Engineer: A tyrosine on a loop marks this site on the target, a DtxR-family iron-dependent repressor from Butyrivibrio.

The target sequence is MALQESGEMYLETIYVLSQTHTNVRAIDIGEELGYSRPSVSRAMHLLKDEGLIKIDEYGFVKLSEAGAVLAKRIYERHTVLTDVLMDLGVDEKTASEDACRIEHYISDTTFDAIKAHRAKYGNK

The starting minibinder is GFIVRIEIHPDPEGYTTIIVEVEPPKGEEYDWMHTFKDITDREAIRLAIELGKKHLRIIQAAQ

Structure prediction before any mutation:
């Protein structure tokens, strides 16, 4: 399993929590994802080393500019896939959960095709 | 007063996670997570104490 998929889950989670929290703690991320604190710590270390997050002297986690670009892109996948599934007749709760399962694993080629198809036919 | 909790978590891949929590008398607690590669148990204990003191001083100064 490539570390990139796990990293995407963390970046998206930080992005979502940042919309409702003034400050995002590593413990908040772990609670949201259901992961152990040592696992979260290792992931944060790797993401920081890659320049995708910053951690301040109070321990608060923020996305870097590069991290925010990636997080927003993954979040867009979530919303588009949820909408596509709802267009197909899936209830919102199920659509959102299934979008979450899909969004980290499909190729850009496939996602771009899904998005384009929805833009052409989805509002009808 | 302030409560400081420190956890040290070695793993089979050679990473050691040191977690420091500082709980002030009022307000939210703070946490820091530090990951080190290929350190000894003695080094981990030394780092844990050093980090605990550092983080406590930061929070005390901020109150």
């Amino acid at each position: 399993m490539a570390l990139q998929e796990s990293g995407e889950m963390y970046l998206e989670t930080i992005y979502v929590l940042s919309q409702t929290h003034t400050n995002v703690r590593a413990i908040d991320i772990g609670e949201e994802l259901g992961y152990s604190r040592p696992s979260v710590s290792r992931a944060m270390h790797l993401l920081k080393d890659e320049g995708l997050i910053k951690i301040d002297e109070y321990g608060f986690v923020k996305l870097s500019e590069a991290g925010a670009v990636l997080a927003k892109r993954i979040y867009e996948r979530h919303t588009v896939l949820t909408d596509v599934l709802m267009d197909l007749g899936v209830d919102e709760k199920t659509a959102s959960e299934d979008a979450c399962r899909i969004e980290h694993y499909i190729s850009d080629t496939t996602f771009d095709a899904i998005k384009a198809h929805r833009a052409k036919y989805g509002n009808k | 007063g302030f409560i400081v909790r420190i956890e040290i978590h070695p793993d089979p891949e050679g990473y050691t996670t040191i977690i420091v929590e500082v709980e002030p008398p009022k307000g939210e607690e703070y946490d820091w997570m530090h990951t080190f590669k290929d350190i000894t148990d003695r080094e981990a204990i030394r780092l844990a104490i050093e980090l605990g003191k550092k983080h406590l001083r930061i929070i005390q100064a901020a109150q």

How do they meet?

Analyst: That tyrosine, the target's Tyr58, lies against the binder's helix and third strand. The binder's three strands also cover a helical stretch of the target carrying Arg37, Pro38, Ser41 and Arg42. All structures and outcomes here are computed, and none is measured.

Engineer: Does binding get worse or better with the binder's aspartate 31 to glycine?

Analyst: Worse, the prediction says. On the third strand, Asp31 rests against the target's Ile27, whereas glycine only grazes the target's Tyr58 and Gly59. Losing that packing probably costs something, and glycine may also loosen the strand.

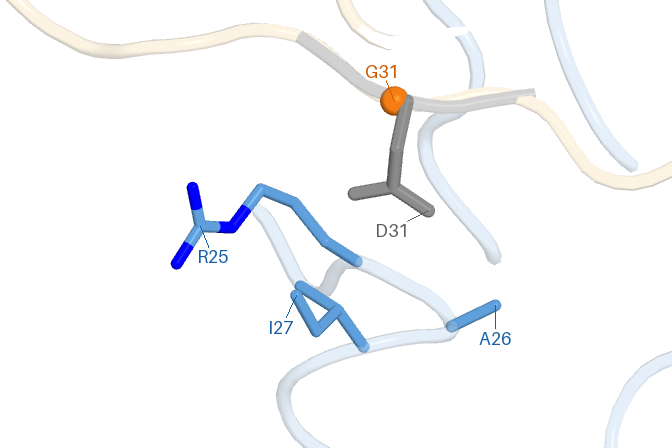
Aspartate 31 to glycine, with the old side chain gray, the new residue orange, and the target's Arg25, Ala26 and Ile27 blue. Here and below, any dashes link polar atoms that lie close in one sampled model; the description keeps to bonds found in a majority of the models.

Engineer: Tighter or looser binding after tryptophan 32 to lysine?

Analyst: Looser, as modelled. Trp32, on the third strand, lies against the target's Tyr58 and Gly59 and hydrogen-bonds to the backbone of its Glu57. Lysine cannot be placed reliably, but a flexible, charged chain is plausibly a poor substitute for a broad ring.

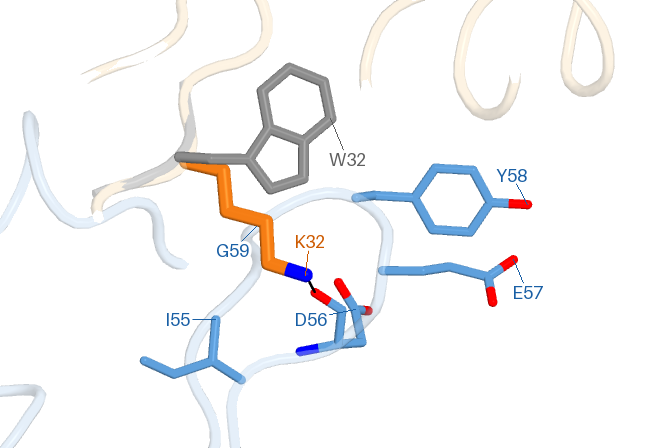
Tryptophan 32 to lysine, beside the target's Glu57, Tyr58 and Gly59.

Engineer: Does the binder bind better with tyrosine 15 to glutamine plus methionine 33 to tryptophan?

Analyst: No, it is predicted to be about the same. On the second strand, Gln15 gives up most of the tyrosine's contact with the target's Arg42. On the third, Trp33 keeps methionine's target partners, Ala26, Arg37, Val40 and Ser41, and adds Ile27. A loss and a gain may cancel, but neither swap is isolated.

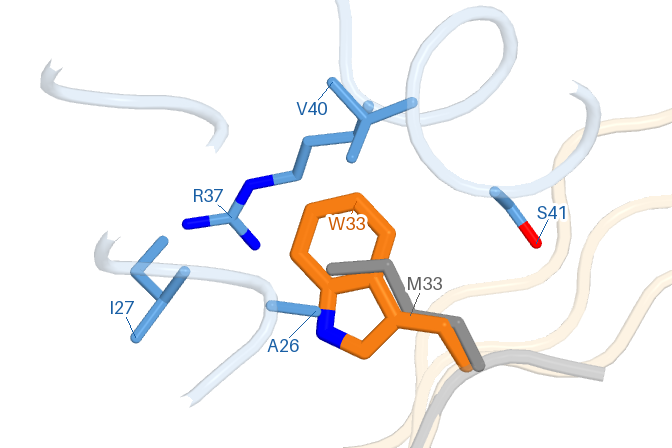
Methionine 33 to tryptophan, among the target's Ala26, Ile27, Arg37, Val40 and Ser41.

Engineer: Say whether glutamate 13 to leucine hurts or helps binding.

Analyst: Neither, by the computation. Glu13, in a binder loop, forms a salt bridge with the target's Arg42, while leucine finds no lasting contact. The bridge seems dispensable, as is common for charge pairs exposed to water.

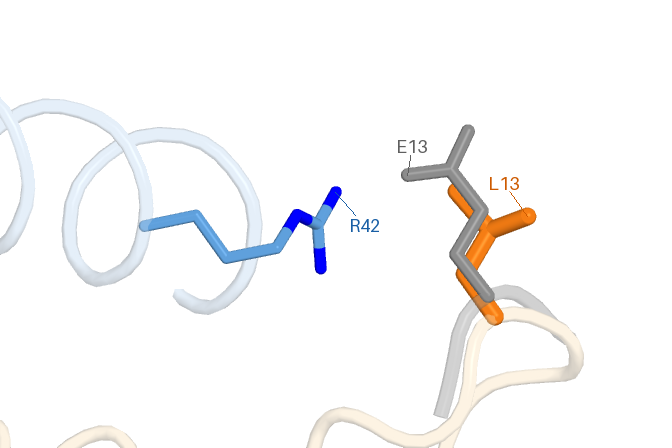
Glutamate 13 to leucine, near the target's Arg42.

Engineer: True or false: glutamate 13 to threonine strengthens binding.

Analyst: False; predicted binding is essentially unchanged. Threonine also drops the bridge to the target's Arg42 without replacing it, again suggesting that this loop position contributes little.

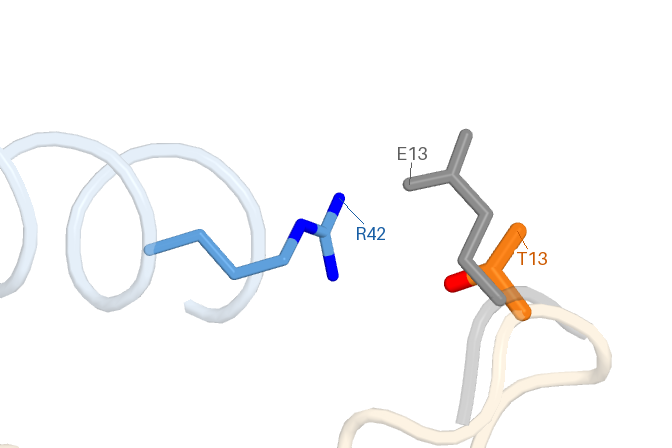
Glutamate 13 to threonine, near the target's Arg42.

Engineer: Tag the variant with glutamate 13 to aspartate and isoleucine 59 to asparagine: better, worse or tie.

Analyst: Worse, in the prediction. Ile59, on the binder's helix, packs against the target's Tyr58, and neither new residue has a dependable modelled position. Since position 13 tolerates other swaps, I suspect the polar Asn59, though the pair cannot establish that.

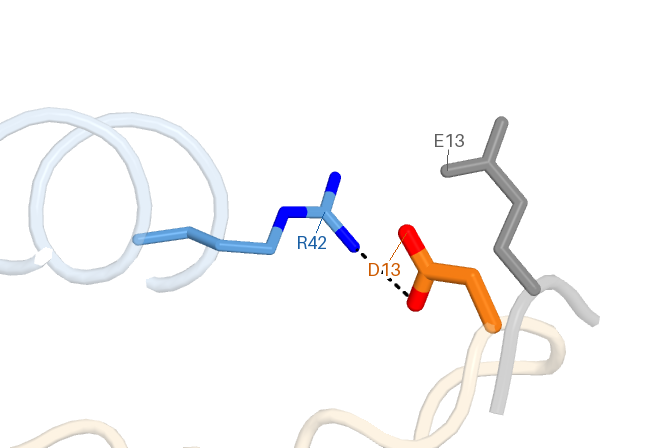
Glutamate 13 to aspartate, with the target's Arg42.

Engineer: Does binding get worse or better with histidine 9 to tyrosine?

Analyst: Better, as predicted here, so this variant replaces the start as the running best. Both first-strand residues lean on the target's Pro38. A larger aromatic face may suit the proline ring, but the contacts show no clear difference.

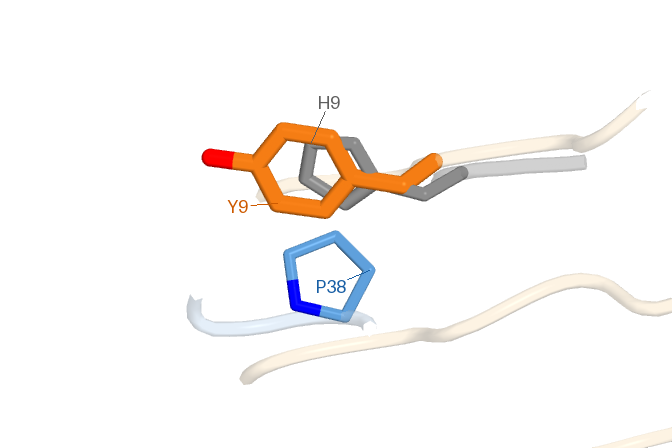
Histidine 9 to tyrosine, beside the target's Pro38.

Engineer: Tighter or looser after tyrosine 30 to phenylalanine with methionine 33 to arginine?

Analyst: Looser, by the prediction. Phe30 preserves the third strand's packing against the target's Tyr58 and Phe60. Arg33 makes hydrogen bonds but brings a positive charge close to the target's Arg37 and loses its Val40, while the binder's Thr17 loses its packing. Repulsion is the likelier cause, although the swaps come together.

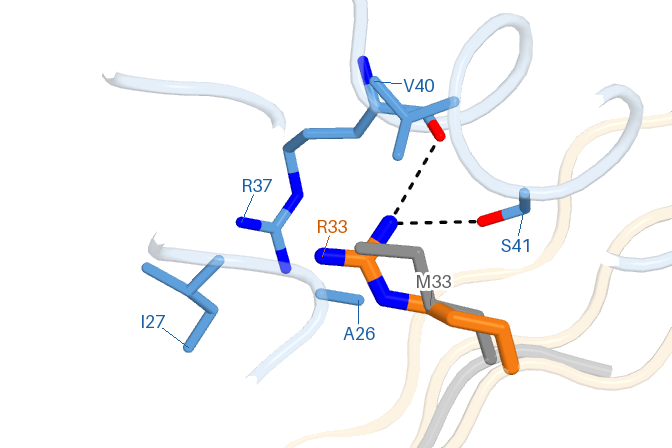
Methionine 33 to arginine, among the target's Ala26, Arg37, Val40 and Ser41.

Engineer: Does the binder bind better with methionine 33 to tyrosine?

Analyst: Yes, modelled binding is better, and Tyr33 joins the running best. It retains methionine's packing against the target's Ala26, Arg37, Val40 and Ser41 and adds a hydrogen bond to Arg37. An uncharged ring with a polar tip seems to suit this partly greasy, partly polar patch.

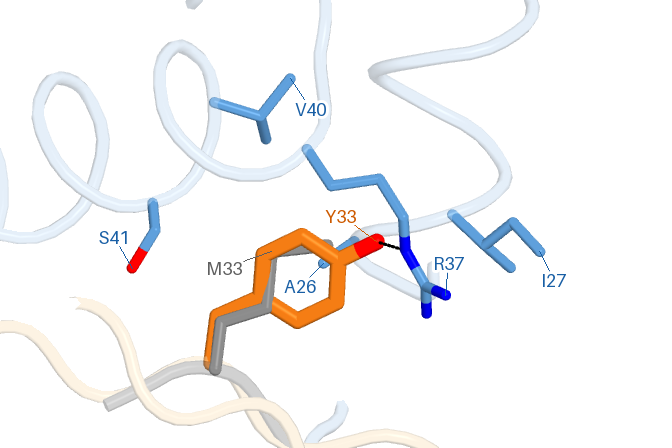
Methionine 33 to tyrosine, among the target's Ala26, Arg37, Val40 and Ser41.

Engineer: Does glutamate 21 to glutamine hurt or help?

Analyst: Neither, as computed. Glu21, on the second strand, pairs with the target's Arg37, while glutamine merely brushes that arginine and the target's Ile27. The binder's Glu13 loses its bridge too. The binder's Glu7 also pairs with Arg37, which may cushion the loss.

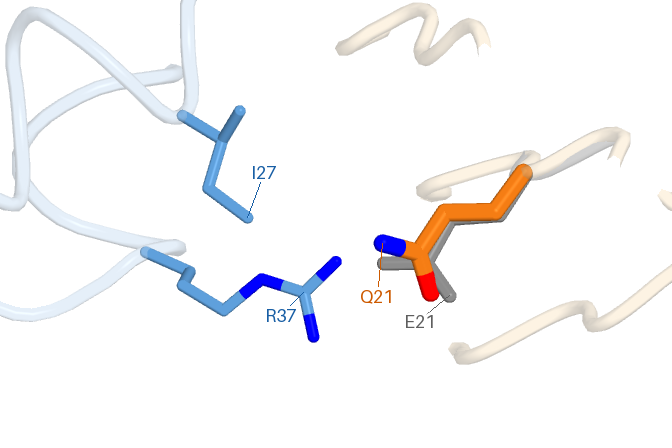
Glutamate 21 to glutamine, near the target's Ile27 and Arg37.

Engineer: True or false: arginine 5 to glutamate with alanine 62 to lysine strengthens binding.

Analyst: False; expected binding hardly moves. Position 5, on the first strand, has no steady contact with the target either way. On the helix, Lys62 touches the target's Tyr58 as alanine does, so the longer chain gains no new partner.

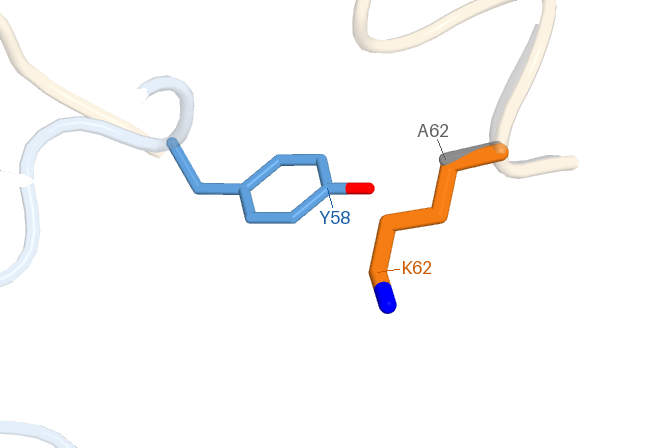
Alanine 62 to lysine, beside the target's Tyr58.

Engineer: Better, worse or tie for histidine 34 to asparagine?

Analyst: A predicted tie. His34, on the third strand, scarcely reaches the target's Ser41, while Asn34 hydrogen-bonds to it through the binder's backbone. Such a bond needs no particular side chain, which may be why the swap matters little.

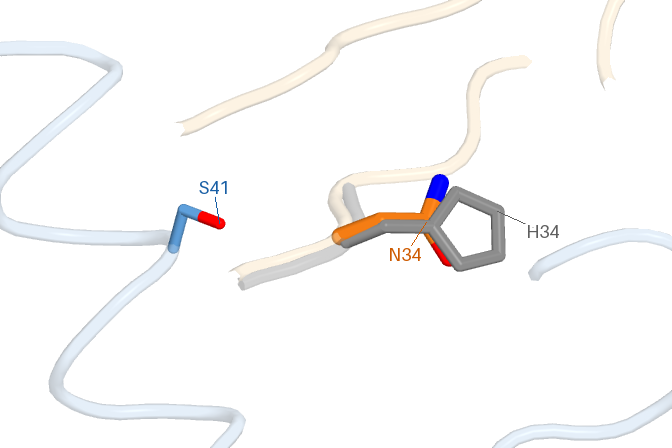
Histidine 34 to asparagine, beside the target's Ser41.

Engineer: Is binding worse or better with tyrosine 15 to arginine?

Analyst: Far worse, by the prediction. Arg15 still lies against the target's Arg42, but puts a like charge where a neutral ring was. The binder's Glu13 loses its bridge, and its Thr35 loses contact with the target's His45 and Ser41 backbone. Repulsion probably unsettles this whole area.

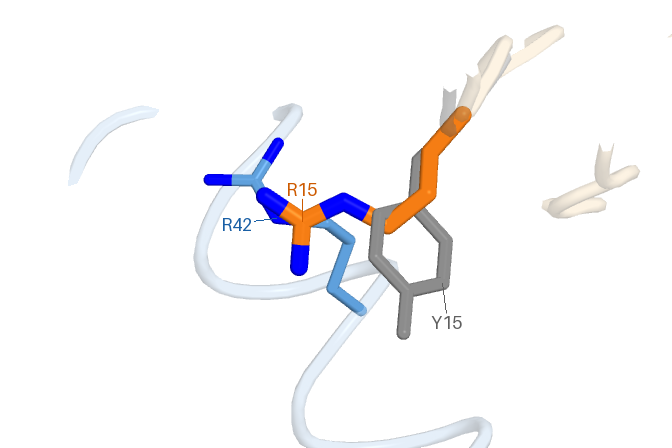
Tyrosine 15 to arginine, beside the target's Arg42.

Engineer: Tighter or looser after isoleucine 58 to valine?

Analyst: Tighter, as modelled, and Val58 enters the running best. Both residues sit on the binder's helix against the target's Glu57 and Tyr58. Valine is a carbon smaller, but the contacts do not explain the gain.

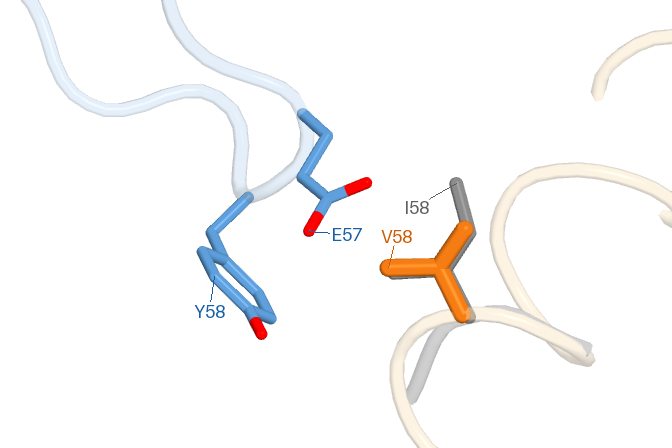
Isoleucine 58 to valine, against the target's Glu57 and Tyr58.

Engineer: Does the binder bind better with threonine 17 to tyrosine and tryptophan 32 to tyrosine?

Analyst: No, predicted binding is worse. On the second strand, Tyr17 keeps the target's Pro38 and Ser41 and adds its Arg42. Tyr32 retains tryptophan's partners and the hydrogen bond to the target's Glu57 backbone. The contacts leave the decline unexplained, and either swap could be responsible.

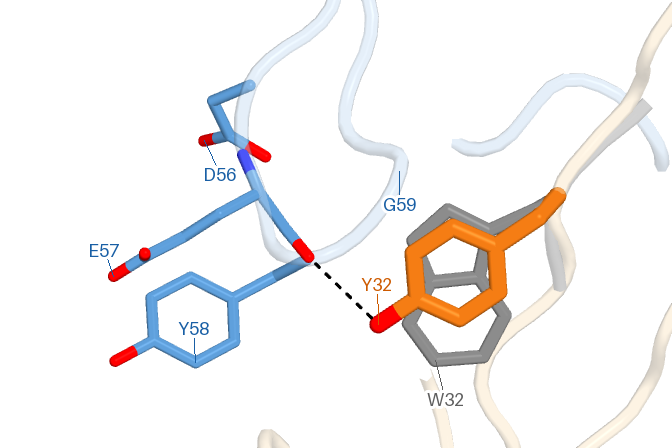
Tryptophan 32 to tyrosine, beside the target's Glu57, Tyr58 and Gly59.

Engineer: Say whether threonine 35 to tyrosine with valine 58 to threonine hurts or helps.

Analyst: It hurts, in the computation. On the third strand, Tyr35 trades threonine's hydrogen bonds to the target's Ser41 for bonding to its Arg42, which loses contact with the binder's Asp11 and Tyr15. The more polar Thr58 no longer reaches the target's Glu57. Both changes may contribute.

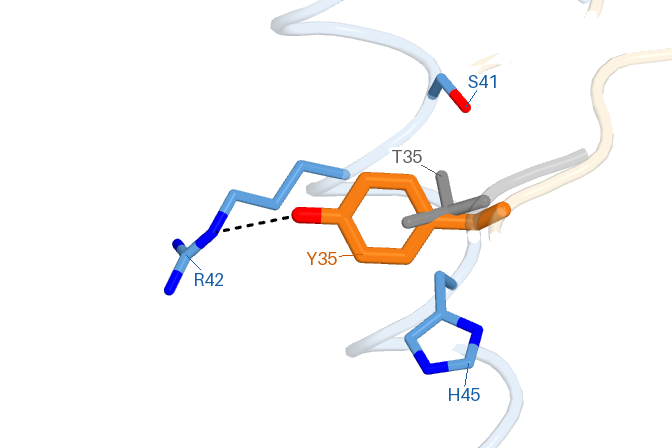
Threonine 35 to tyrosine, near the target's Ser41, Arg42 and His45.

Engineer: True or false: tyrosine 9 to glutamine with aspartate 31 to phenylalanine strengthens binding.

Analyst: True, predicted binding improves, and both swaps enter the running best. Gln9 still touches the target's Pro38. Phe31 gives up a hydrogen bond to the target's Ile27 backbone but covers its Arg25 as well as Ile27. The binder's Tyr33 now reaches Ile27 too, although it and Glu21 lose their polar links to the target's Arg37. Broader packing may outweigh those losses, but neither swap can take sole credit.

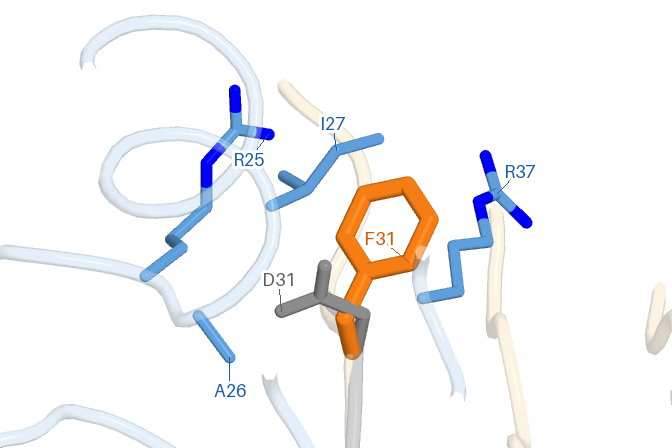
Aspartate 31 to phenylalanine, near the target's Arg25, Ile27 and Arg37.

Engineer: Tag isoleucine 59 to lysine as better, worse or tie.

Analyst: Worse, and by a large predicted margin. Ile59 offers the target's Tyr58 a nonpolar surface, while lysine's placement is too uncertain to describe. Together with the asparagine variant, this suggests that the position needs a hydrophobic side chain.

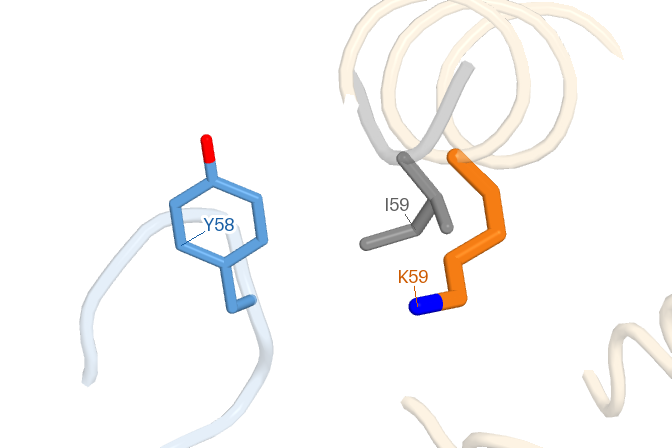
Isoleucine 59 to lysine, with the target's Tyr58.

Engineer: Does binding get worse or better with tyrosine 33 to valine?

Analyst: Far worse, as modelled. Valine keeps the target's Ala26 and Ser41 and picks up its Met44, but loses its Ile27, Arg37 and Val40. A short, branched side chain apparently cannot span the patch that methionine, tryptophan and tyrosine cover.

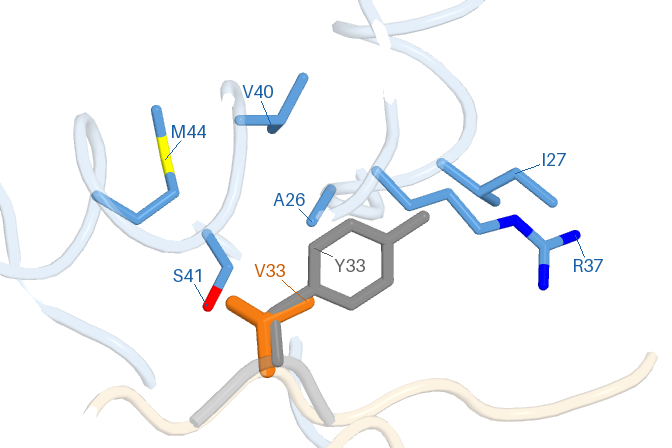
Tyrosine 33 to valine, among the target's Ala26, Ile27, Arg37, Val40, Ser41 and Met44.

Engineer: Which design comes out best overall?

Analyst: The one carrying Gln9, Phe31, Tyr33 and Val58. It is predicted to bind far better than the start, with a confidently modelled interface.

Its sequence is GFIVRIEIQPDPEGYTTIIVEVEPPKGEEYFWYHTFKDITDREAIRLAIELGKKHLRVIQAAQ

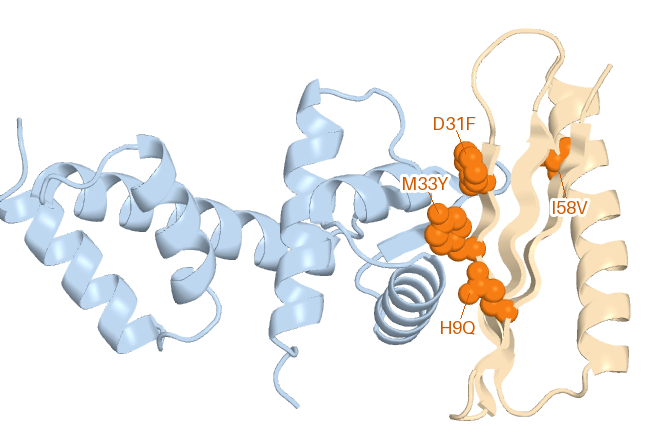
The final complex, with the target pale blue, the binder pale orange, and side chains that differ from the start as orange spheres.

Engineer: What does this target want from a binder?

Analyst: The predictions favor an aromatic third strand. The binder's Phe31 covers the target's Arg25 and Ile27, Trp32 lies along the target's Tyr58 loop, and Tyr33 spans the patch around the target's Arg37 and Val40. On the binder's helix, they favor nonpolar Val58 and Ile59 against that same Tyr58. The best design also keeps a neutral ring at position 15 and small threonines at 17 and 35 beside the target's Ser41, though the evidence for those threonines, as for Phe31, comes from paired swaps.

The salt bridges from binder positions 13 and 21 appear optional. The predictions argue against positive charge at 15 or 33, facing the target's arginines, against lysine at 32 or 59, and against cutting back the side chain at 31 or 33.